# Changing a nanobody against polyketide cyclase

Target, polyketide cyclase: MASESRHLSVHVDRPVAAVYAFAADPANLPRWAPGLGSSVTLVDGEWFVETPEGPARLTFAPRNEYGVLDHEVVTPAGETVYVPLRVIADGPGCEVVFTLRRSPGMTDVDFARDAELVSDDLARLKRVLETTTA

Starting nanobody binder, numbered sequentially along its chain: DVQLVESGGGLVQAGGSLRLSCAASGFTISIYHLYWGRQAPGKGREWVSDIISSSGNTYYASSVKGRFTISRDNAKNTLYLQMNNLKPEDTALYYCVKSERYGSVYLGGVWGQGTQVTVSS

Predicted starting complex, target first:
């Protein structure tokens, strides 16, 4: 049975290239996804998020022209979670799309809550980008 | 440093009410996800309620829905839990928790010291 997905999006009134460049830099994640806690750091060419349970590793897709910002999070327990993220042209601006997938055994309430938390992050991303220059 | 200080617990008769407070420091509650959990004697930790920082939407465990109300005061950096129609099974150590999360990836939490709620029959 295929996993249920929700595609959560926000319109950002900034050029695709600017939005992509900002979101592609893992150092910017705490500015719009503050649920990641206090720090995202680069150690020996790899990005890490400090968590209460140890470091989590972050790996983004290589830079590209197609707006792909898909990334993997490797938790301290060693589980890999794939996070699809896309920046899509939308007139003079763009649409940022985050794909949330239901984990096996996740309740409807948990899934709805996670979707709302993701929408929160996307709204924050929009706000940060639309209140800064270049 | 992140600090979470719960207060407002106490002894109360069944059917009574209490209002818990969680004073947060070292981070801003309007930006970060903060929730109430509890631990009853001899049981594991249980999620009770949270409030979504941007929307203000609230979520409750089925055992407390309709009786408990979560709220916050962003100016005071404080989270609240109004507990009405308390039952003996609500007896627990109540904690506020700063959640570490990215999308559906739960990365852990920072727990306060807790405040004891005891409901006598």
């Amino acid at each position: 049975m295929a996993s249920e997905s929700r595609h959560l999006s926000v319109h950002v009134d900034r050029p695709v290239a600017a939005v992509y460049a900002f979101a592609a830099d893992p150092a910017n994640l705490p500015r719009w996804a503050p649920g990641l806690g206090s720090s995202v750091t680069l150690v020996d060419g790899e990005w890490f998020v400090e968590t209460p349970e140890g470091p989590a590793r972050l790996t983004f897709a290589p830079r590209n022209e197609y707006g792909v910002l898909d990334h993997e999070v490797v938790t301290p327990a060693g589980e890999t979670v794939y996070v699809p993220l896309r920046v899509i042209a939308d007139g003079p601006g763009c649409e940022v799309v985050f794909t949330l997938r239901r984990s096996p055994g996740m309740t409807d309430v948990d899934f709805a809550r996670d979707a709302e938390l993701v929408s929160d992050d996307l709204a924050r991303l929009k706000r940060v980008l639309e209140t800064t220059t270049a | 440093d992140v600090q979470l200080v719960e207060s407002g617990g106490g002894l109360v008769q069944a059917g009574g009410s209490l209002r818990l407070s969680c004073a947060a420091s070292g981070f801003t509650i309007s930006i970060y996800h903060l929730y109430w959990g509890r631990q009853a004697p001899g049981k594991g930790r249980e999620w009770v309620s949270d409030i979504i920082s941007s929307s203000g939407n609230t979520y409750y465990a089925s055992s407390v829905k309709g009786r408990f109300t979560i709220s916050r005061d962003n100016a005071k950096n404080t989270l609240y839990l109004q507990m009405n129609n308390l039952k003996p099974e609500d007896t627990a150590l109540y904690y506020c928790v700063k959640s570490e999360r990215y999308g559906s990836v739960y990365l852990g939490g920072v727990w306060g010291q807790g405040t004891q709620v005891t409901v006598s029959s």

All structures and binding outcomes here come from computational prediction, and none is measured.

## Step 1: I31Y

Q: In the binder's CDR1 loop, I31 rests on target P34 and hydrogen-bonds through its backbone to target R124. What does tyrosine do here?

A: The score is about the same, so the starting design remains the running best. Y31 keeps the backbone bond and leans on target R124 instead of P34, apparently an even trade.

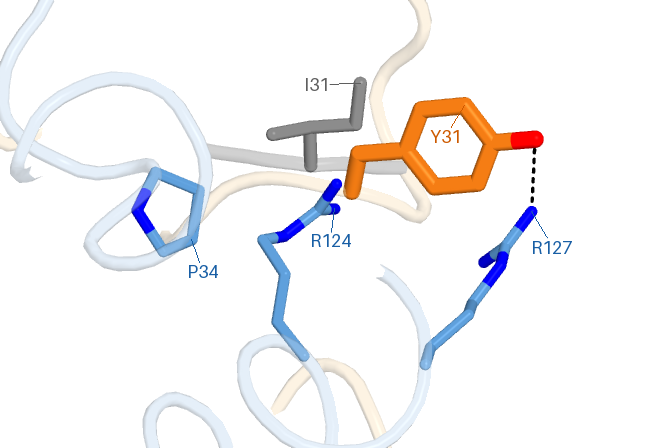
I31Y beside target P34, R124 and R127, with the old side chain gray, the new one orange and target residues blue. Only one of the repeated predictions is pictured each time, with dashes for its possible hydrogen bonds; the discussion ignores those that don't recur across predictions.

## Step 2: Y32R

Q: Binder Y32 also lies against target P34. How does arginine compare?

A: It ties with the running best and is not kept. R32 hydrogen-bonds to the backbone of target P34, and binder L107 gains a backbone bond to target T51. Binder I31 loses its contacts, which may cancel those gains.

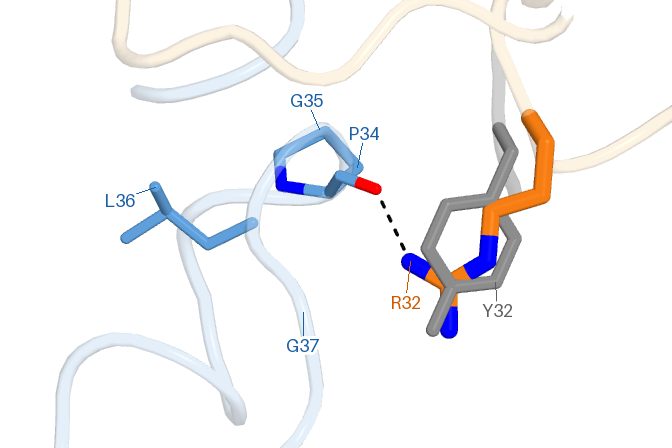
Y32R with target P34, G35, L36 and G37.

## Step 3: G103K

Q: G103, in the binder's CDR3 loop, only grazes target F98, D114 and V118. What happens when it becomes lysine?

A: The variant is inferior by the score and is dropped. K103 reaches target W32 and F98, while binder Y102 loses touch with target A33. Burying a charge among aromatic rings probably costs more than the added packing returns.

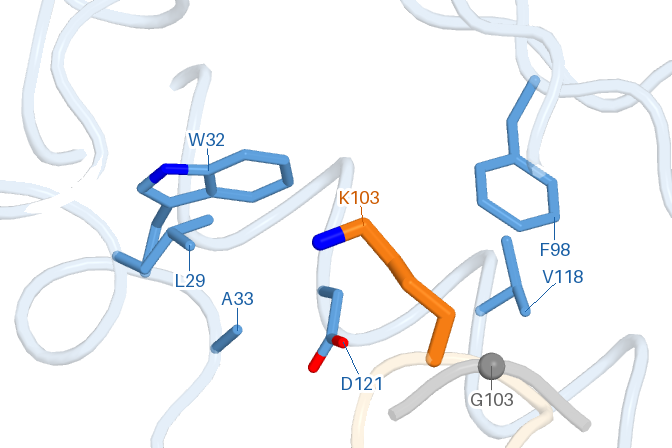
G103K among target W32, F98, V118 and D121.

## Step 4: Y102D+S104N

Q: Binder Y102 nestles among target L29, A33, L36, H71, V73 and V83, hydrogen-bonding to H71. Binder S104 just brushes target L100, R101 and D114. What if they become aspartate and asparagine?

A: The pair scores level with the running best, which stays. D102 retains the bond to target H71 but packs only against H71 and V73. N104 meets target L100, D114 and V118 and bonds to D114. A loss at one position may offset a gain at the other.

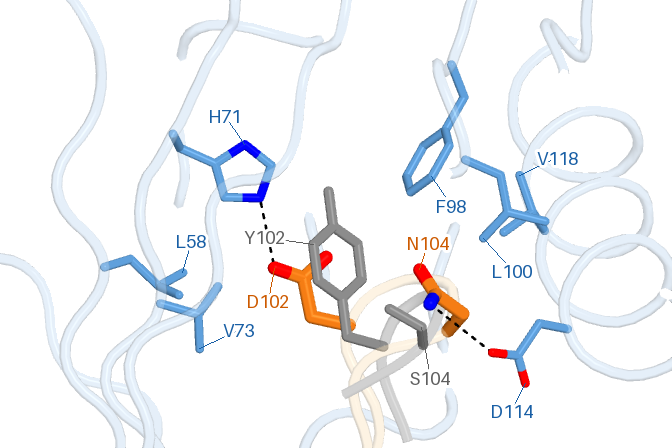
Y102D+S104N with target H71, V73, L100, D114 and V118.

## Step 5: I31M+R101W

Q: Binder I31 touches target P34 and R124. Binder R101 forms backbone bonds with target G35 and L36, a salt bridge with D114 and a contact with L117, close to the like-charged R113. How do methionine and tryptophan fare?

A: The score hardly moves, and neither is kept. M31 makes little contact. W101 gives up the salt bridge but preserves the backbone bonds and the packing on target L117, suggesting that the charge is dispensable.

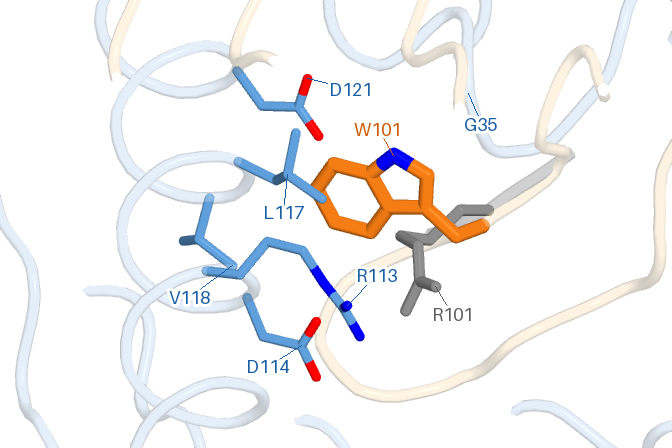
R101W with target G35, R113, D114 and L117.

## Step 6: Y59S+S104K

Q: In the binder's CDR2 loop, Y59 lies on target R113 and hydrogen-bonds to E116, while binder S104 skims target L100, R101 and D114. What follows from serine at 59 and lysine at 104?

A: This design is far inferior by the score and is discarded. The prediction cannot place the binder reliably, so there are no new contacts to interpret. Either change, or their combination, could be responsible.

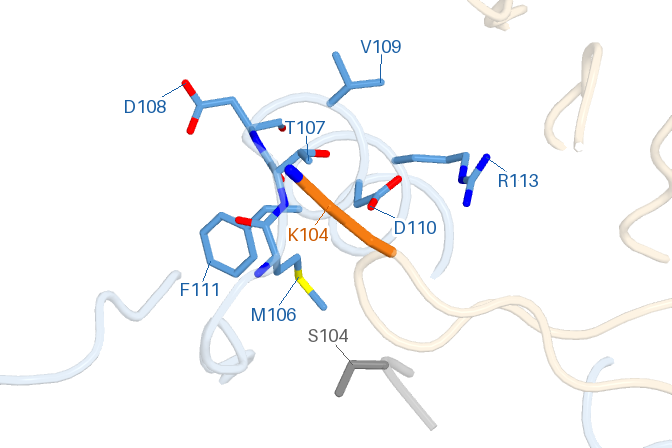
S104K, with the variant laid onto the earlier design's pose, shown with target M106, V109, D110 and R113.

## Step 7: Y59D

Q: What if binder Y59, the partner of target R113 and E116, becomes aspartate?

A: The result is comparable by the score, and tyrosine stays. D59 forms a salt bridge with target R113 and lacks the bond to E116. The charge pair plausibly compensates, so the ring does not look essential here.

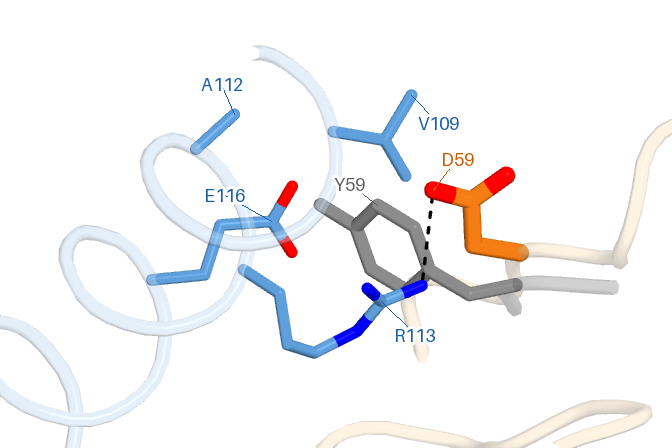
Y59D with target V109, A112, R113 and E116.

## Step 8: S104W

Q: Binder S104 scarcely reaches target L100, R101 and D114. What does the much larger tryptophan do?

A: It leaves the score essentially unchanged and is not adopted. W104 packs against target V81, V83, F98, L100, D114 and V118, while binder R101 loses its salt bridge. There appears to be room for bulk, but the contacts do not explain why filling it brings no benefit.

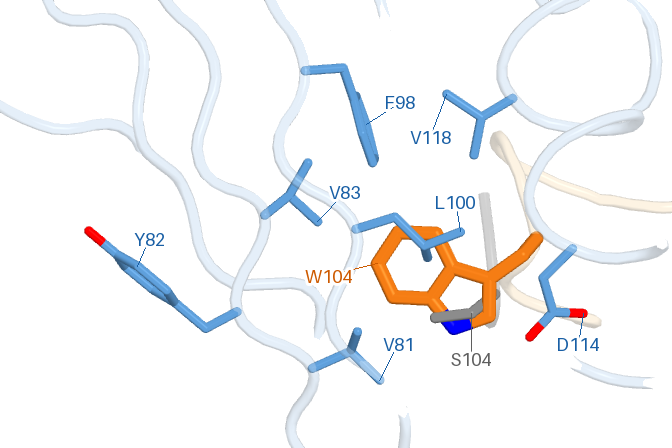
S104W among target V81, V83, F98, L100, D114 and V118.

## Step 9: S55H

Q: S55 in the binder's CDR2 hydrogen-bonds to target E116. How does histidine compare?

A: The two are about equal by the score, so serine remains. H55 only skirts target E116 and D120, while binder S54 settles against D120. The lost bond may matter little because binder N57 and Y59 also engage target E116.

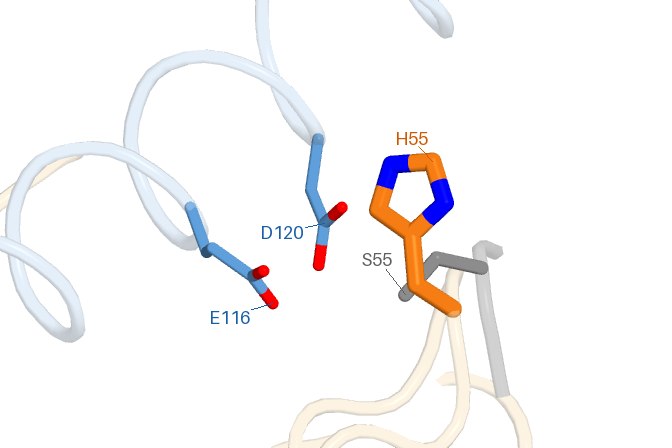
S55H near target E116 and D120.

## Step 10: S54N+L107T

Q: Binder S54 hydrogen-bonds to target D120, and binder L107 in CDR3 rests on target T51. What comes of asparagine and threonine in their places?

A: The score shows no real difference, and the starting design is still the running best. N54 adds a backbone bond and packing with target D120. T107 bonds through its backbone to target T51 and touches P76. Losses elsewhere, including the bond from binder E100 to target G37, may balance these additions.

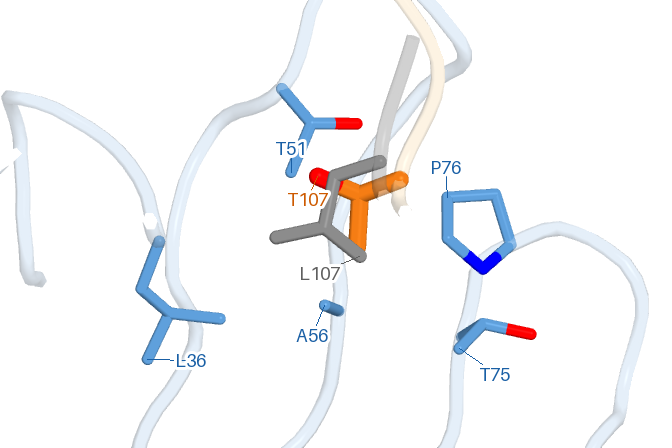
L107T with target L36, T51, A56, T75 and P76.

## Step 11: S104N

Q: Binder S104 sits at the edge of contact with target L100, R101 and D114. What does asparagine do on its own?

A: It is superior by the score, and S104N enters the running best. N104 fits against target L100, D114 and V118. Binder Y102 gains contact with target W32 and binder G103 a backbone bond to target D121, although binder R101 loses its salt bridge.

A medium-sized amide may suit this partly polar, partly oily spot better than serine or tryptophan. The result also suggests that Y102D cancels this benefit in step 4.

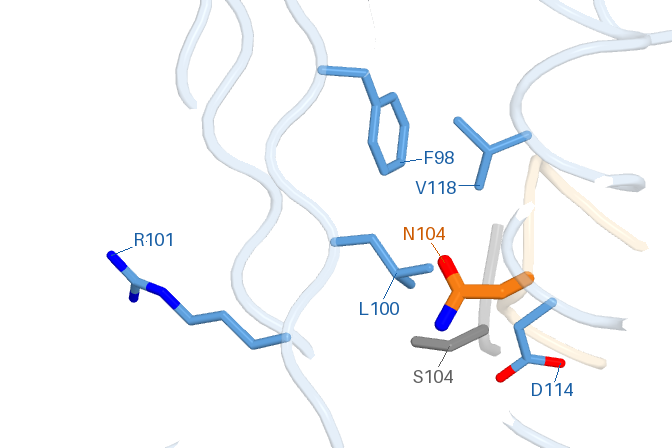
S104N with target F98, L100, R101, D114 and V118.

## Step 12: E100F+G109E

Q: In the running best, binder E100 lightly touches target G35 through S38 and P52, and the backbone of binder G109 bonds to target E53. What do phenylalanine and glutamate do at these CDR3 positions?

A: By the score the pair is superior, and both changes join S104N in the running best. F100 lies across target G35, G37 and P52, whereas E109 hardly reaches P52 and E53. Binder R101 regains its salt bridge with target D114 but loses its backbone bond to L36. Binder N104 bonds to the backbone of target R101.

Glycine and proline offer a surface that plausibly suits a flat ring better than a carboxylate. Neither change is tried alone, however, so the credit belongs to the pair.

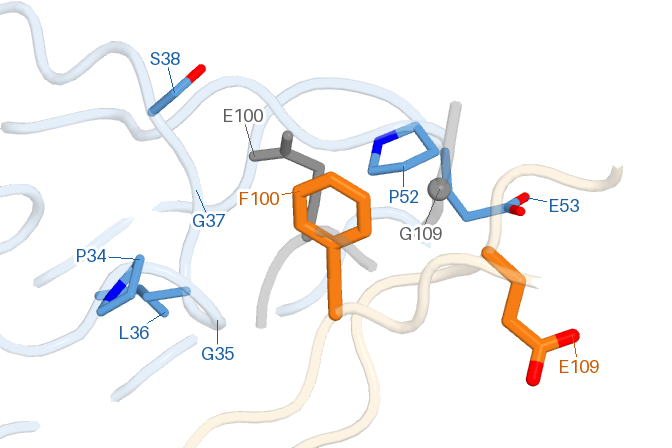
E100F+G109E with target G35, G37, P52 and E53.

## Step 13: Y102W

Q: Binder Y102 now contacts target A33, L36, H71, V73, V83 and F98, with a hydrogen bond to H71. How does tryptophan fare in this pocket?

A: It is on a par by the score, and tyrosine is retained. W102 still bonds to target H71, exchanging contacts with V73 and V83 for W32 and D121. Both side chains offer a large aromatic surface and a hydrogen-bond donor, which may make them interchangeable.

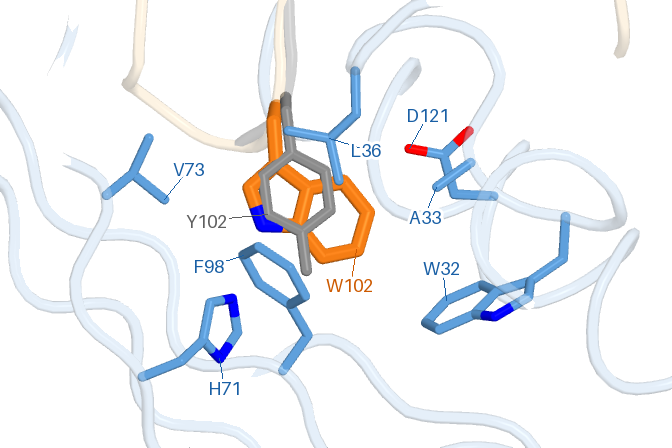
Y102W among target W32, A33, L36, H71, F98 and D121.

## Step 14: Y102L

Q: What if binder Y102, seated in that pocket and bonded to target H71, becomes leucine?

A: Leucine is inferior by the score and is not kept. L102 packs only on target L29 and L36, with no bond to H71, and binder N104 loses its bonds to target R101 and S103. Hydrophobicity alone seems insufficient without the reach and polar group of tyrosine or tryptophan.

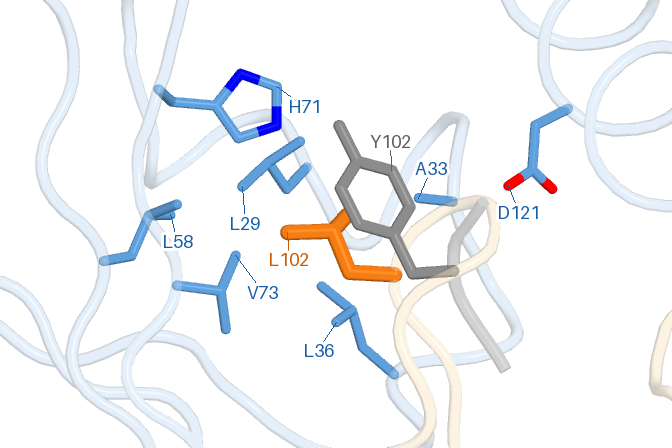
Y102L with target L29, A33, L36, H71 and V73.

## Step 15: H33Y

Q: H33 in the binder's CDR1 leans on target L117. What does tyrosine do there?

A: The score is much as before, so the running best stands. Y33 keeps the contact with target L117 and adds packing and a hydrogen bond to R113. That arginine already pairs with binder D50, so another partner may add little.

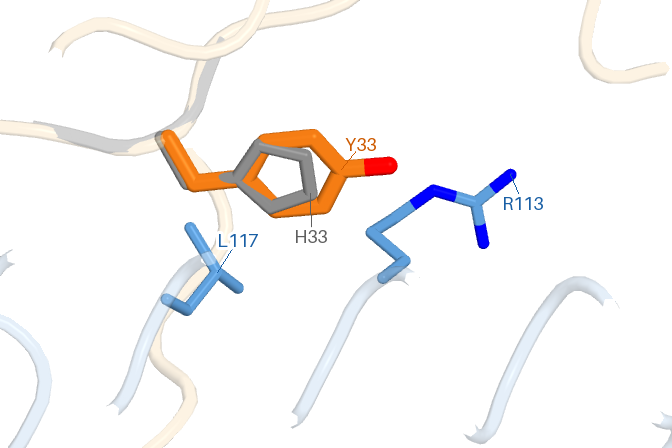
H33Y beside target R113 and L117.

## Step 16: H33Y+Y102L

Q: Binder H33 touches target L117, and binder Y102 occupies the pocket around target H71. How do tyrosine at 33 and leucine at 102 behave together?

A: The combination is inferior by the score and is set aside. Y33 contacts target G35 and L117 and bonds to D121, but L102 packs against target L36 alone. Given the two single changes, leucine is the likely cause.

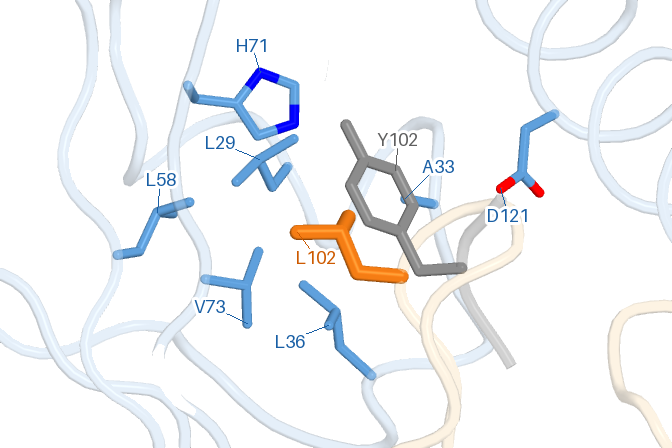
Y102L in the double variant, with target L29, L36, H71 and V73.

## Step 17: N57D

Q: N57 in the binder's CDR2 rests against target E116 and hydrogen-bonds to it. What happens with aspartate?

A: The change proves inferior by the score, and asparagine stays. D57 still touches target E116, but a hydrogen-bond donor has become a negative charge beside another negative charge. With the shape almost unchanged, repulsion and the lost bond are the likely reasons.

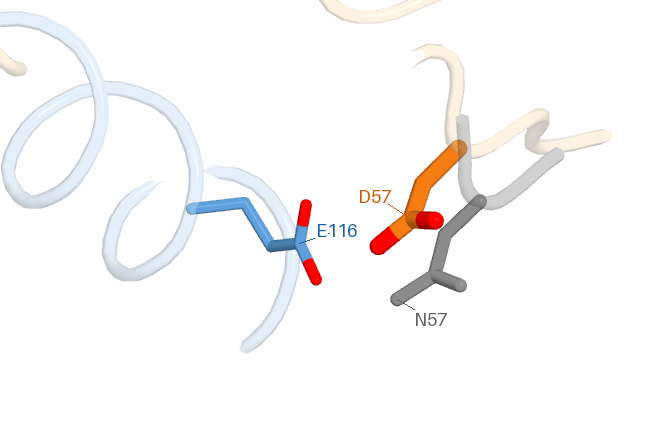
N57D beside target E116.

## Step 18: F100Y+Y102L

Q: Binder F100 covers target G35, G37 and P52, while binder Y102 sits in the pocket by target H71. What results from tyrosine at 100 with leucine at 102?

A: Against the running best, this variant is inferior by the score and is not kept. Y100 lies on target L36, G37 and P52, and L102 again packs only on L29 and L36. The underfilled pocket probably explains the result, as in the other leucine variants. The effect of F100Y alone is unknown.

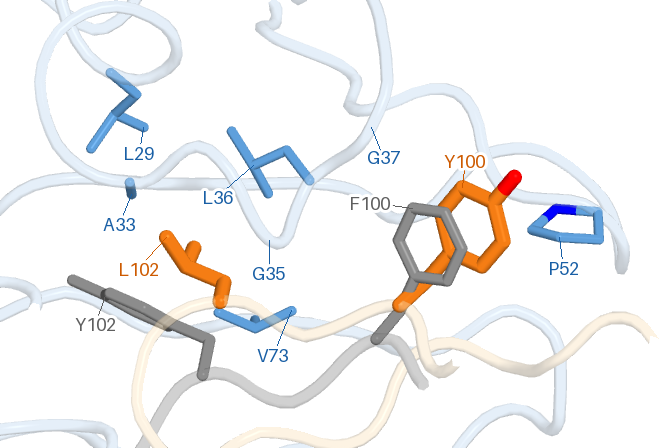
F100Y+Y102L with target L29, G35, L36, G37 and P52.

## What the predictions favor

The best design overall carries E100F+S104N+G109E. It is superior to the start by the score, and its interface is predicted with moderate confidence.

Final sequence: DVQLVESGGGLVQAGGSLRLSCAASGFTISIYHLYWGRQAPGKGREWVSDIISSSGNTYYASSVKGRFTISRDNAKNTLYLQMNNLKPEDTALYYCVKSFRYGNVYLGEVWGQGTQVTVSS

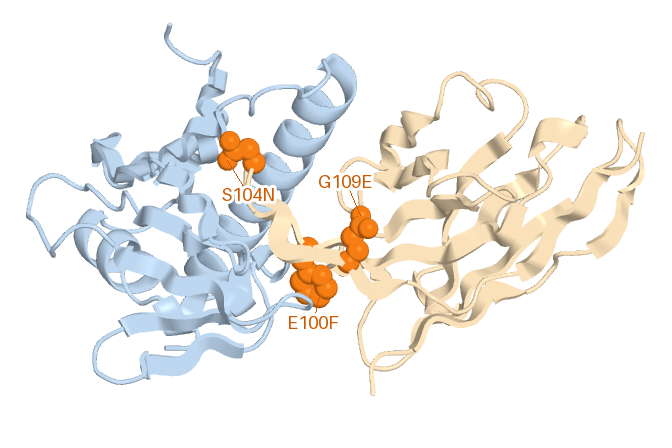
The final complex, with the target pale blue, the binder pale orange and side chains that differ from the start as orange spheres.

In the model, the binder's CDR3 occupies a largely hydrophobic pocket. At binder position 102, the predictions favor a large aromatic side chain that can hydrogen-bond to target H71, either tyrosine or tryptophan. At binder 104 they favor asparagine, which in the final design bonds to target R101 and S103. Binder F100, spread over target G35, G37 and P52, is favored together with binder E109.

The binder's CDR2 faces a charged helix and is modelled with complementary partners. Binder D50 pairs with target R113, binder S54 bonds to target D120, and binder S55, N57 and Y59 bond to target E116. A neutral donor is favored at 57, while 55 and 59 tolerate the single changes tried, as do 31 to 33 in CDR1.

On the binder, the predictions argue against leucine at 102, lysine at 103, aspartate at 57 and especially Y59S+S104K. Extra contacts alone often leave the score where it is, so what they appear to favor is a side chain matched to its site in size and polarity.